# A nanobody against ribosomal protein uS15

The starting design was a 121-residue nanobody (VHH) that had no reliably predicted way of sitting on its target, small ribosomal subunit protein uS15 from Bacteroidota. All structures and binding effects described here were computed, and none was measured experimentally.

Target sequence: MPRDENFGKLKKQKKMPLTKEKKAEVINNFGGKATNTGSIEGQIALLTERISQISSHLQVNKKDFSTHRGLMQLVGKRKRLLNYMQKHNLTGYRQLIEKLGLRK

Starting nanobody: ELQLVESGGGLVQAGGSLTVSCAASGSISGVILMGWSRQAPGKERELVAEILKGGRTNYADTVKGRFTISRDNAKNTLYLQMNSLKPEDTAMYYCAALRVSRRNRLLHDYWGQGTQVTVSG

This is the structural model for those sequences.
């Protein structure tokens, strides 16, 4: 069911869920291998892109409370993956958070 | 830099109550949502409760009716009142805040270090 318009009946806005093409773009940019869609870096990058799209939408459409649904859950998942990466690959973690703009 | 510090965790008997607190220091400008998540050993972190900037709240089904989230804007403190506690509520409880950056519109998450709640039974 959900395509871009499911969250949006959105007036002039482009979309909330990631398209297949955007997912591929993000994986290539952050996962390092075109076929490695399951890499922890790629998963974190996909979550970050999806979170960014939701947050940008909410800045314009502050009254769209349905779009808030699940945001904390996405962020919690990203935090768990980042914690795992920080514990097991600190150098990679530091590079990724710098690249994604997630520094404290 | 927004910092979150949880407190109030401890050991409590099943059926008991406990309030955990999260003190926020630093600017809260741009924060759109605060909430509590929990993680038990061997389990994934799960959402417990959240409160949006406008005051709307949402709860996990497993805590609905027993837990209450609230915010004191004057003290910049988030609370979770937990009643009718069960051994299954045993977990590390984490406070989170979600901020949207004005500069690049990215969402940044801030997390505390957690406070342990142990329900014995």
């Amino acid at each position: 069911m959900p395509r871009d318009e499911n969250f949006g009946k959105l007036k002039k806005q482009k979309k909330m869920p990631l398209t297949k093409e955007k997912k591929a773009e993000v994986i290539n940019n952050f996962g390092g291998k075109a076929t490695n869609t399951g890499s922890i870096e790629g998963q974190i990058a996909l979550l970050t892109e999806r979170i960014s799209q939701i947050s940008s939408h909410l800045q314009v459409n502050k009254k769209d409370f349905s779009t808030h649904r699940g945001l904390m859950q996405l962020v919690g998942k990203r935090k768990r993956l980042l914690n795992y990466m920080q514990k097991h690959n600190l150098t990679g973690y530091r590079q990724l958070i710098e690249k994604l703009g997630l520094r404290k | 830099e927004l910092q979150l510090v949880e407190s109030g965790g401890g050991l409590v008997q099943a059926g008991g109550s406990l309030t955990v607190s999260c003190a926020a220091s630093g600017s809260i400008s741009g924060v759109i949502l605060m909430g509590w998540s929990r993680q038990a050993p061997g389990k994934e972190r799960e959402l417990v409760a959240e409160i949006l900037k406008g005051g709307r709240t949402n709860y996990a089904d497993t805590v609905k009716g027993r837990f209450t989230i609230s915010r004191d804007n004057a003290k910049n403190t988030l609370y979770l009142q937990m009643n009718s506690l069960k051994p299954e509520d045993t977990a590390m409880y984490y406070c989170a805040a979600l901020r949207v950056s004005r500069r690049n519109r990215l969402l940044h998450d801030y997390w505390g270090q957690g406070t342990q709640v142990t329900v014995s039974g």

Numbering runs sequentially along each chain, without an antibody scheme, and residues belong to the nanobody unless marked as the target's. Each variant was made from and compared with the best design so far, called the reference.

## CDR1 and CDR3

G35W in CDR1, together with R105N in CDR3, was predicted to weaken binding. The pair added a bulky ring and removed a positive charge, but neither design could be placed reliably, so no contacts explain the result.

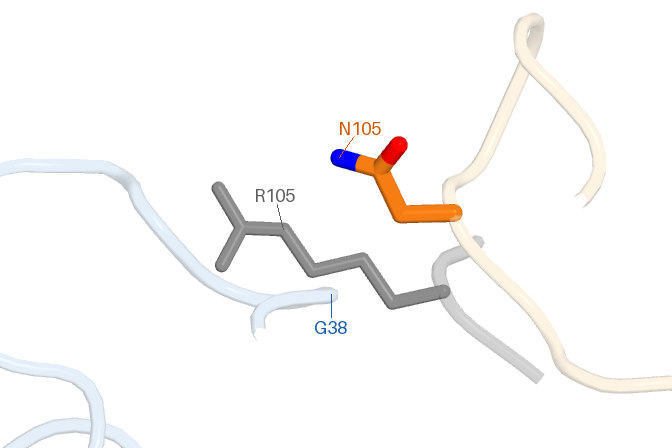
R105N near target G38, with the old binder laid onto the new pose, the old side chain in gray, the new in orange and the target in blue. The close-ups each come from a single predicted structure, whose polar contacts are dashed; a bond that most other predictions lack is treated as absent in the text.

I32F with L106I was predicted to strengthen binding, and this variant became the reference. The nanobody now had a defined position, with F32 of CDR1 against target L58 and L71, and I106 of CDR3 against target G101. An aromatic ring plausibly suited the two helical leucines, although the changes were not tested separately.

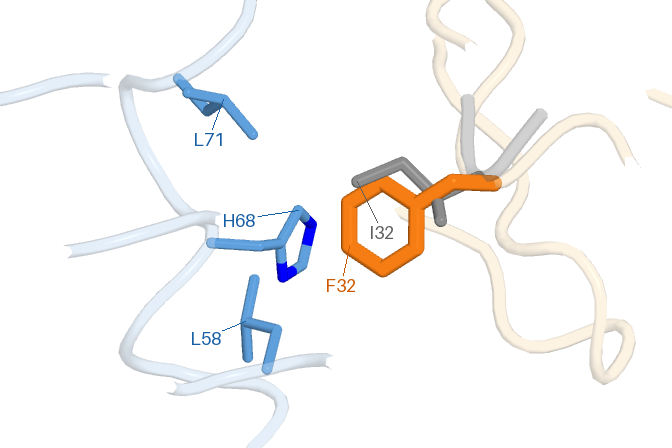
I32F beside target L58, H68 and L71.

Combining G35D with D109G was predicted to be very damaging. G35 had grazed target M72, and D109 in CDR3 had rested on target V75, but the variant had no dependable placement. A new charge near methionine, a more flexible CDR3, or both may have been responsible.

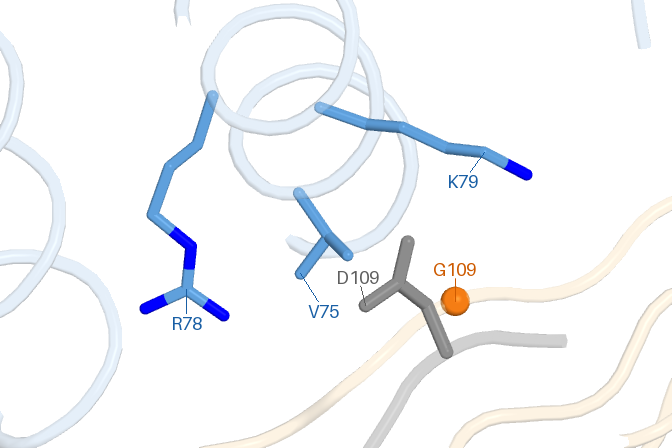
D109G with target V75, R78 and K79.

On its own, L33R was predicted to weaken binding greatly. This CDR1 leucine had lain against target H68 and M72, and with arginine the docking became uncertain. A long, charged side chain probably fitted poorly on that largely nonpolar surface.

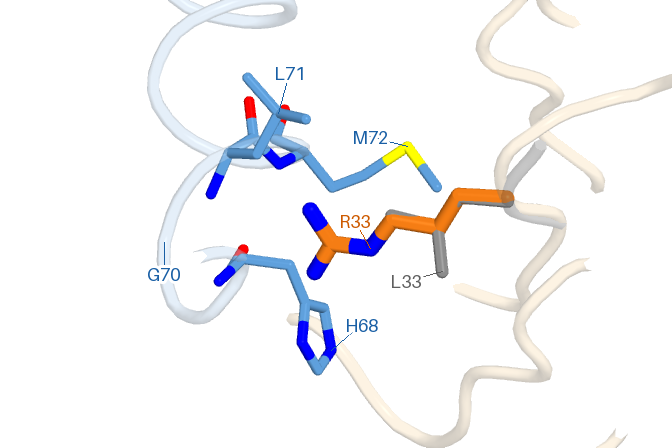
L33R laid onto the earlier pose, near target H68, G70, L71 and M72.

The CDR3 changes A96G and L98F were predicted to do severe damage. A96 had touched target M72, while L98 had nestled among target L71, M72 and V75. Removing a methyl group and adding a rigid ring may have spoiled a close fit, and no clear binding mode remained.

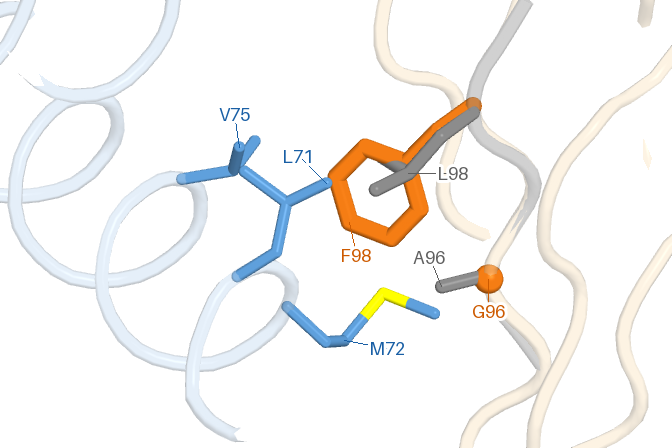
L98F and A96G laid onto the earlier pose, with target L71, M72 and V75.

## CDR2 and the CDR3 contacts along the helix

L52Y in CDR2 was predicted to be tolerated, with binding about unchanged, so the reference kept its leucine. L52 had contacted target H68, whereas tyrosine reached target L58 and F65, and the nanobody's L33 picked up target L71. The exchange of contacts apparently brought no net benefit.

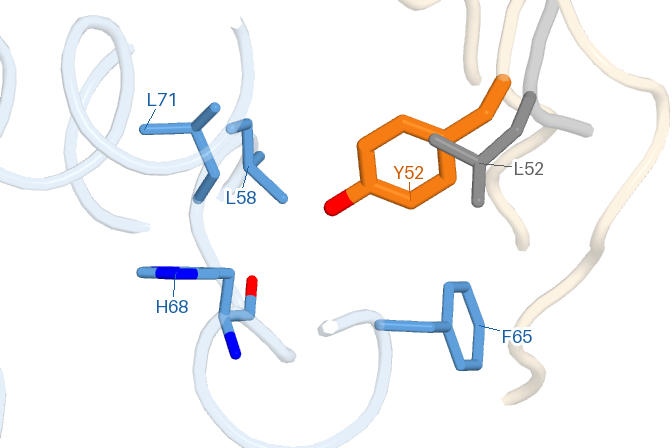
L52Y among target L58, F65, H68 and L71.

Pairing L98F with I106T was predicted to weaken binding sharply. L98 had met target L71, M72 and V75, and I106 target G101, but the variant could not be positioned with confidence. Both variants carrying F98 had now fared badly, which suggested a poor fit for the ring without isolating it.

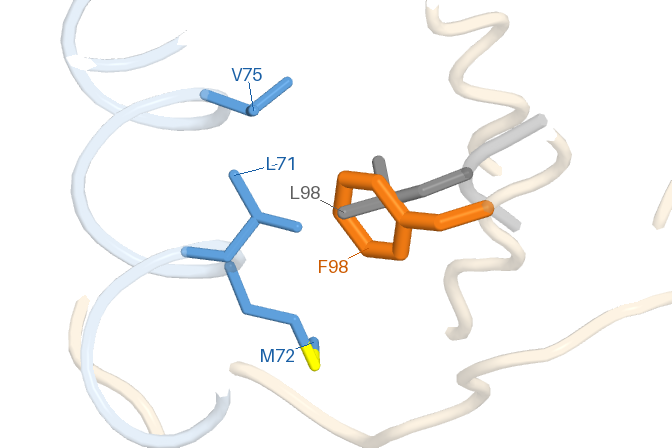
L98F beside target L71, M72 and V75.

L33S with D109W was predicted to be highly damaging, and left the pose unresolved. Serine offered little to replace leucine's packing against target H68 and M72, while tryptophan put a large ring where aspartate had met target V75. Either could account for the loss.

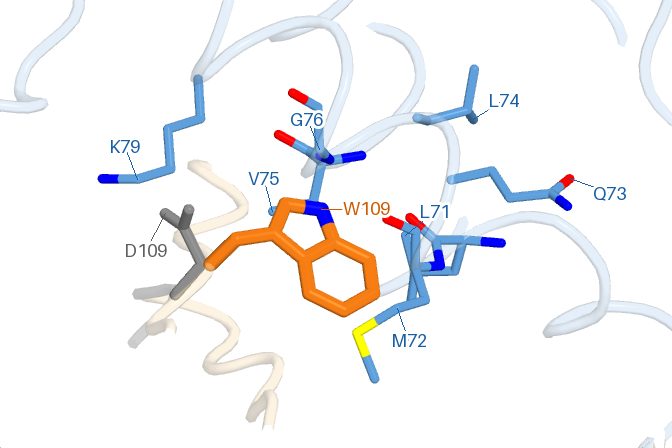
D109W laid onto the earlier pose, near target M72, V75, G76 and K79.

For N58Y with L98W, the prediction was much weaker binding. N58 in CDR2 had only brushed target R69, whereas L98 had sat among target L71, M72 and V75. Once more an aromatic residue at 98 coincided with an undefined pose, consistent with crowding, though the tyrosine may have contributed.

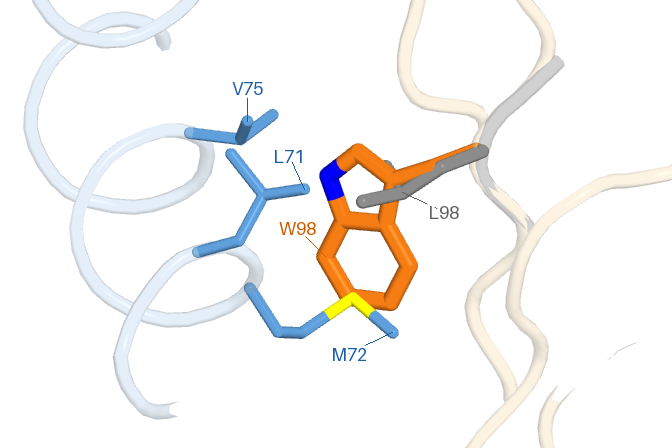
L98W laid onto the earlier pose, with target L71, M72 and V75.

D109L alone was predicted to be severely damaging. Leucine might have seemed a natural partner for target V75, which the aspartate had touched, yet the nanobody no longer docked convincingly. Target R78 and K79 lay nearby, so the negative charge probably mattered more than extra nonpolar surface.

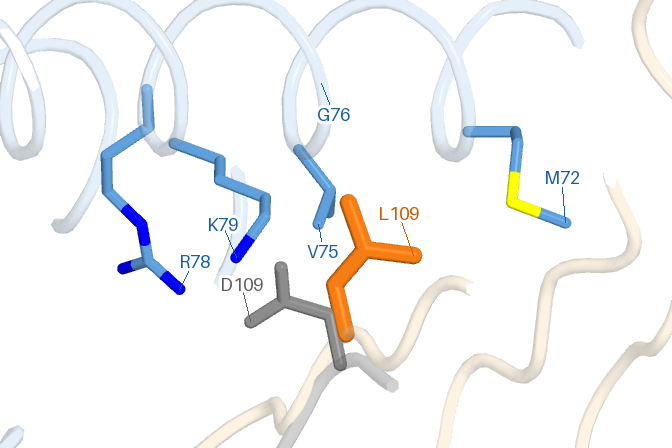
D109L laid onto the earlier pose, near target V75, R78 and K79.

## The surface from target S55 to R69

V100W with I106L, both in CDR3, was predicted to strengthen binding greatly and gave the new reference. Valine had contacted only target Q59, but tryptophan covered target L58 and Q59 and formed a hydrogen bond to target S55. Position 106, a leucine again, no longer held target G101.

Elsewhere, framework W111 moved from target M72 to V75, F32 let go of target L58, and L107 left target I51. The indole, a broad surface with a hydrogen-bond donor, seemed the likelier source of the gain, although this pair could not establish that.

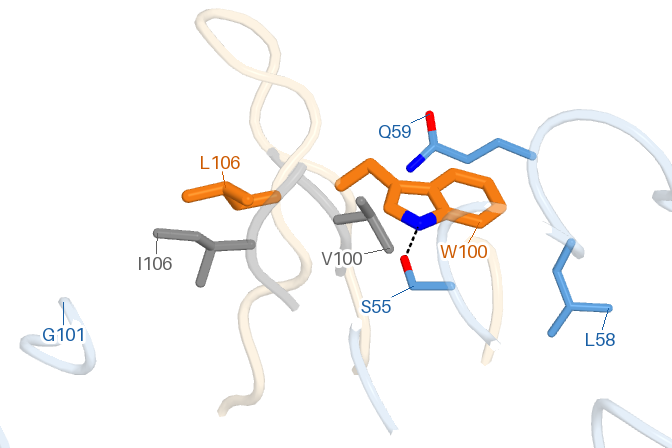
V100W and I106L with target S55, L58, Q59 and G101.

In CDR2, L52H with R56F was predicted to weaken binding. Position 52 still met target F65 and H68, position 56 still met target F65, and F32 regained target L58. The contacts did not explain the decline.

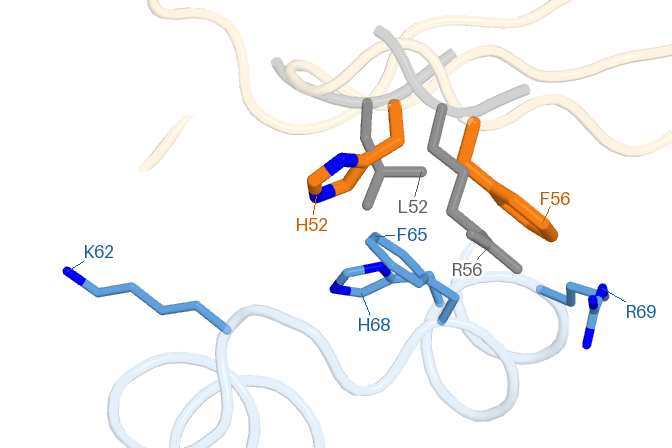
L52H and R56F near target K62, F65, H68 and R69.

N58F combined with W100V was predicted to be very damaging. Valine only skimmed target S55 and Q59, and position 58 exchanged target R69 for H68. The whole nanobody shifted: D109 lost the salt bridge it had been making with target R78, W111 slid from target V75 back to M72, and F32 touched target L58 again. This suggested that W100 helped hold the pose, though F58 could also have disturbed it.

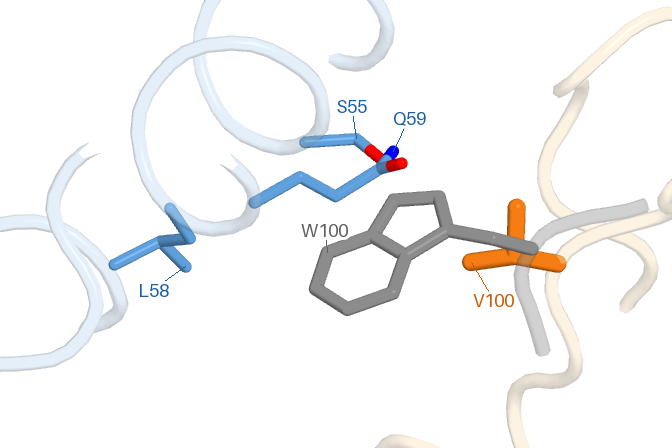
W100V beside target S55, L58 and Q59.

The CDR1 pair F32Y and M34S was predicted to weaken binding substantially. F32 had lain against target H68 and L71; tyrosine hydrogen-bonded to that histidine and reached target L58, but left target L71. Serine lost the methionine's faint contact with target M72, and W100 now touched target S55 without hydrogen-bonding to it. The new polar bond apparently did not make up for these losses, and replacing M34 may also have loosened the loop's support.

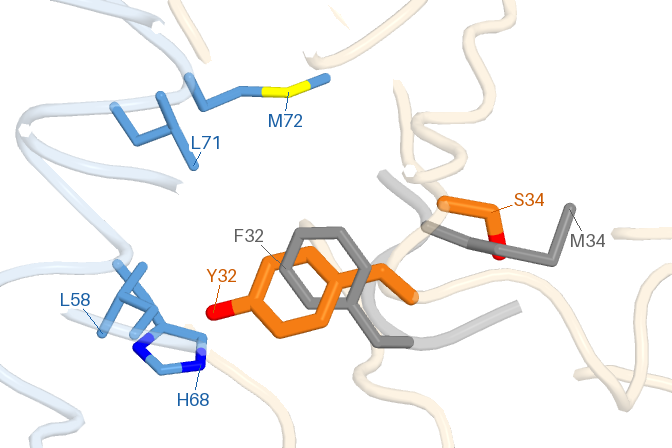
F32Y and M34S with target L58, H68, L71 and M72.

W100N together with D109W was predicted to be highly damaging. The changes removed both the indole at target S55, L58 and Q59 and the aspartate that touched target V75 and paired with target R78. No trustworthy placement survived.

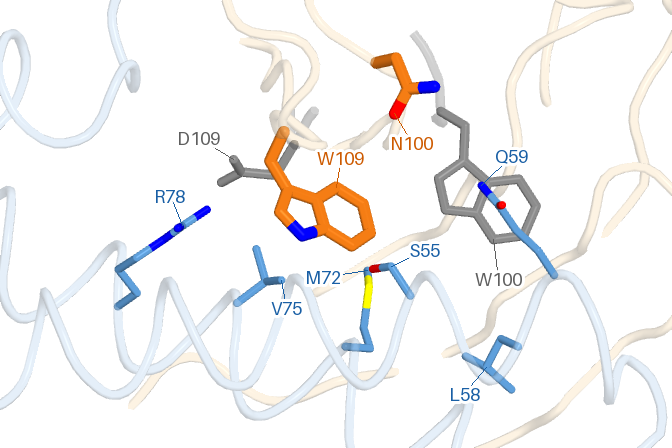
D109W and W100N with target S55, L58, Q59, M72, V75 and R78.

The single change L52N was predicted to be advantageous and was carried into the reference. Asparagine made only glancing contact with target F65 and H68, where leucine had pressed against both. F32 lost target H68 while L33 gained it, and framework residues Q39 and L47 reached target R80 and R69, respectively. A smaller, polar residue here may have let the rest of the nanobody settle closer.

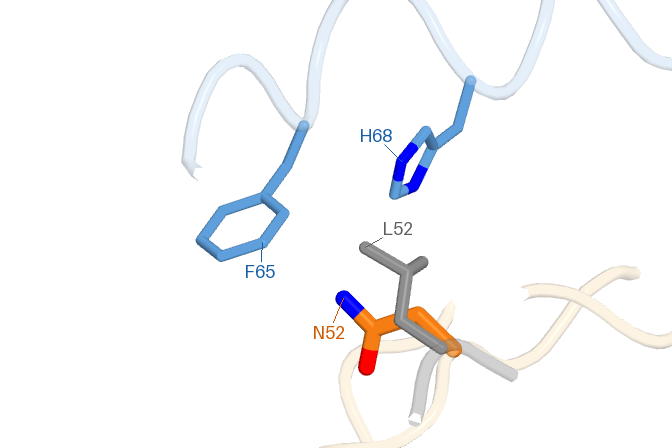
L52N beside target F65 and H68.

W100Y was predicted to weaken binding greatly. Tyrosine lay against target S55 and Q59 but lost the hydrogen bond and the contact with target L58. F32 and L107 recovered target L58 and I51, while Q39, L47 and E50 lost target R80, R69 and H68, respectively. This isolated change suggested that an aromatic ring was not enough, and that tryptophan's reach and donor geometry mattered.

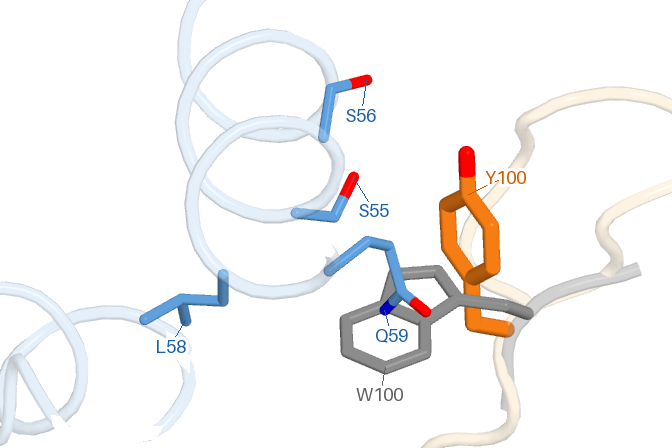
W100Y with target S55, S56, L58 and Q59.

With E50D and L98S, binding was predicted to be far weaker, and the pose became indeterminate. E50 in CDR2 had lain along target H68 and R69 and hydrogen-bonded to that arginine's backbone. Aspartate may have been too short to do the same, and serine was probably a poor substitute for leucine against target L71, M72 and V75.

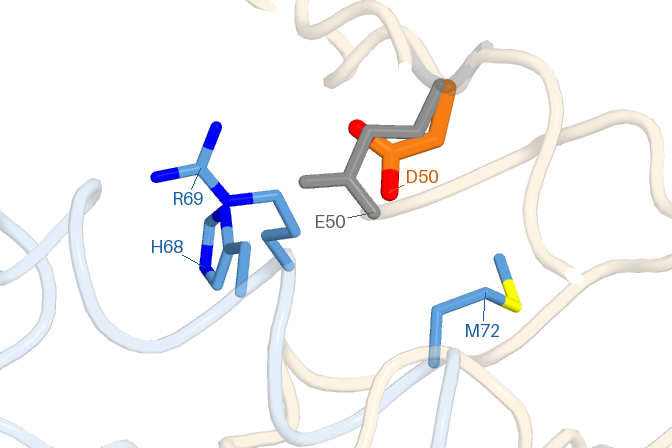
E50D laid onto the earlier pose, near target H68, R69 and M72.

R56F with N58L was predicted to be very damaging. F56 kept the contact with target F65, and L58 leaned on target R69, which asparagine had scarcely reached. However, E50 lost both its packing and its hydrogen bond at target R69, and Q39 left target R80. Leucine may have displaced the glutamate, a cost apparently not repaid by new packing of W100, L106 and L107 against target S55, G101 and I51, respectively.

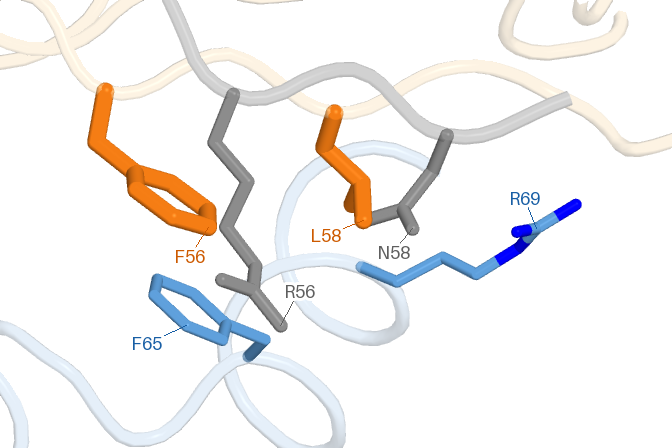
N58L and R56F beside target F65 and R69.

## The whole interface

The best design carried I32F, L52N and V100W, and was predicted to bind far more strongly than the start, with a confidently modelled interface.

Final nanobody: ELQLVESGGGLVQAGGSLTVSCAASGSISGVFLMGWSRQAPGKERELVAEINKGGRTNYADTVKGRFTISRDNAKNTLYLQMNSLKPEDTAMYYCAALRWSRRNRLLHDYWGQGTQVTVSG

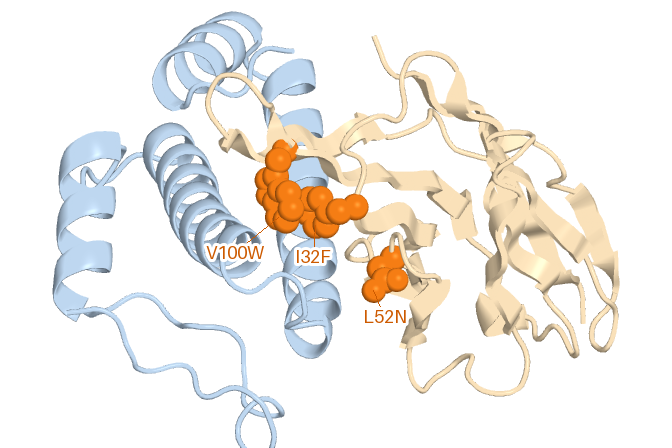
The final complex, with the target in pale blue, the nanobody in pale orange and the side chains that differ from the start as orange spheres.

The predictions favored a closely fitted nonpolar center over target L71, M72 and V75, supplied by F32, L33, A96 and L98 with support from L47, L107 and W111. Beside it they favored tryptophan at 100, spanning target L58 and Q59 and hydrogen-bonding to target S55. Acidic side chains surrounded this center: D109 paired with target R78, E44 paired with target R80, and E50 reached the backbone of target R69. At 52, a modest polar residue did better than leucine despite touching less.

The clearest things to avoid, from single changes, were arginine at 33, leucine in place of the acid at 109, and tyrosine in place of tryptophan at 100. Paired changes argued less directly against aromatic residues or serine at 98, bulk or charge at 35, and hydrophobic replacements at 56 and 58. Overall, the predictions favored nonpolar side chains of the right size against the target's helices, with the surrounding polar and charged residues preserved.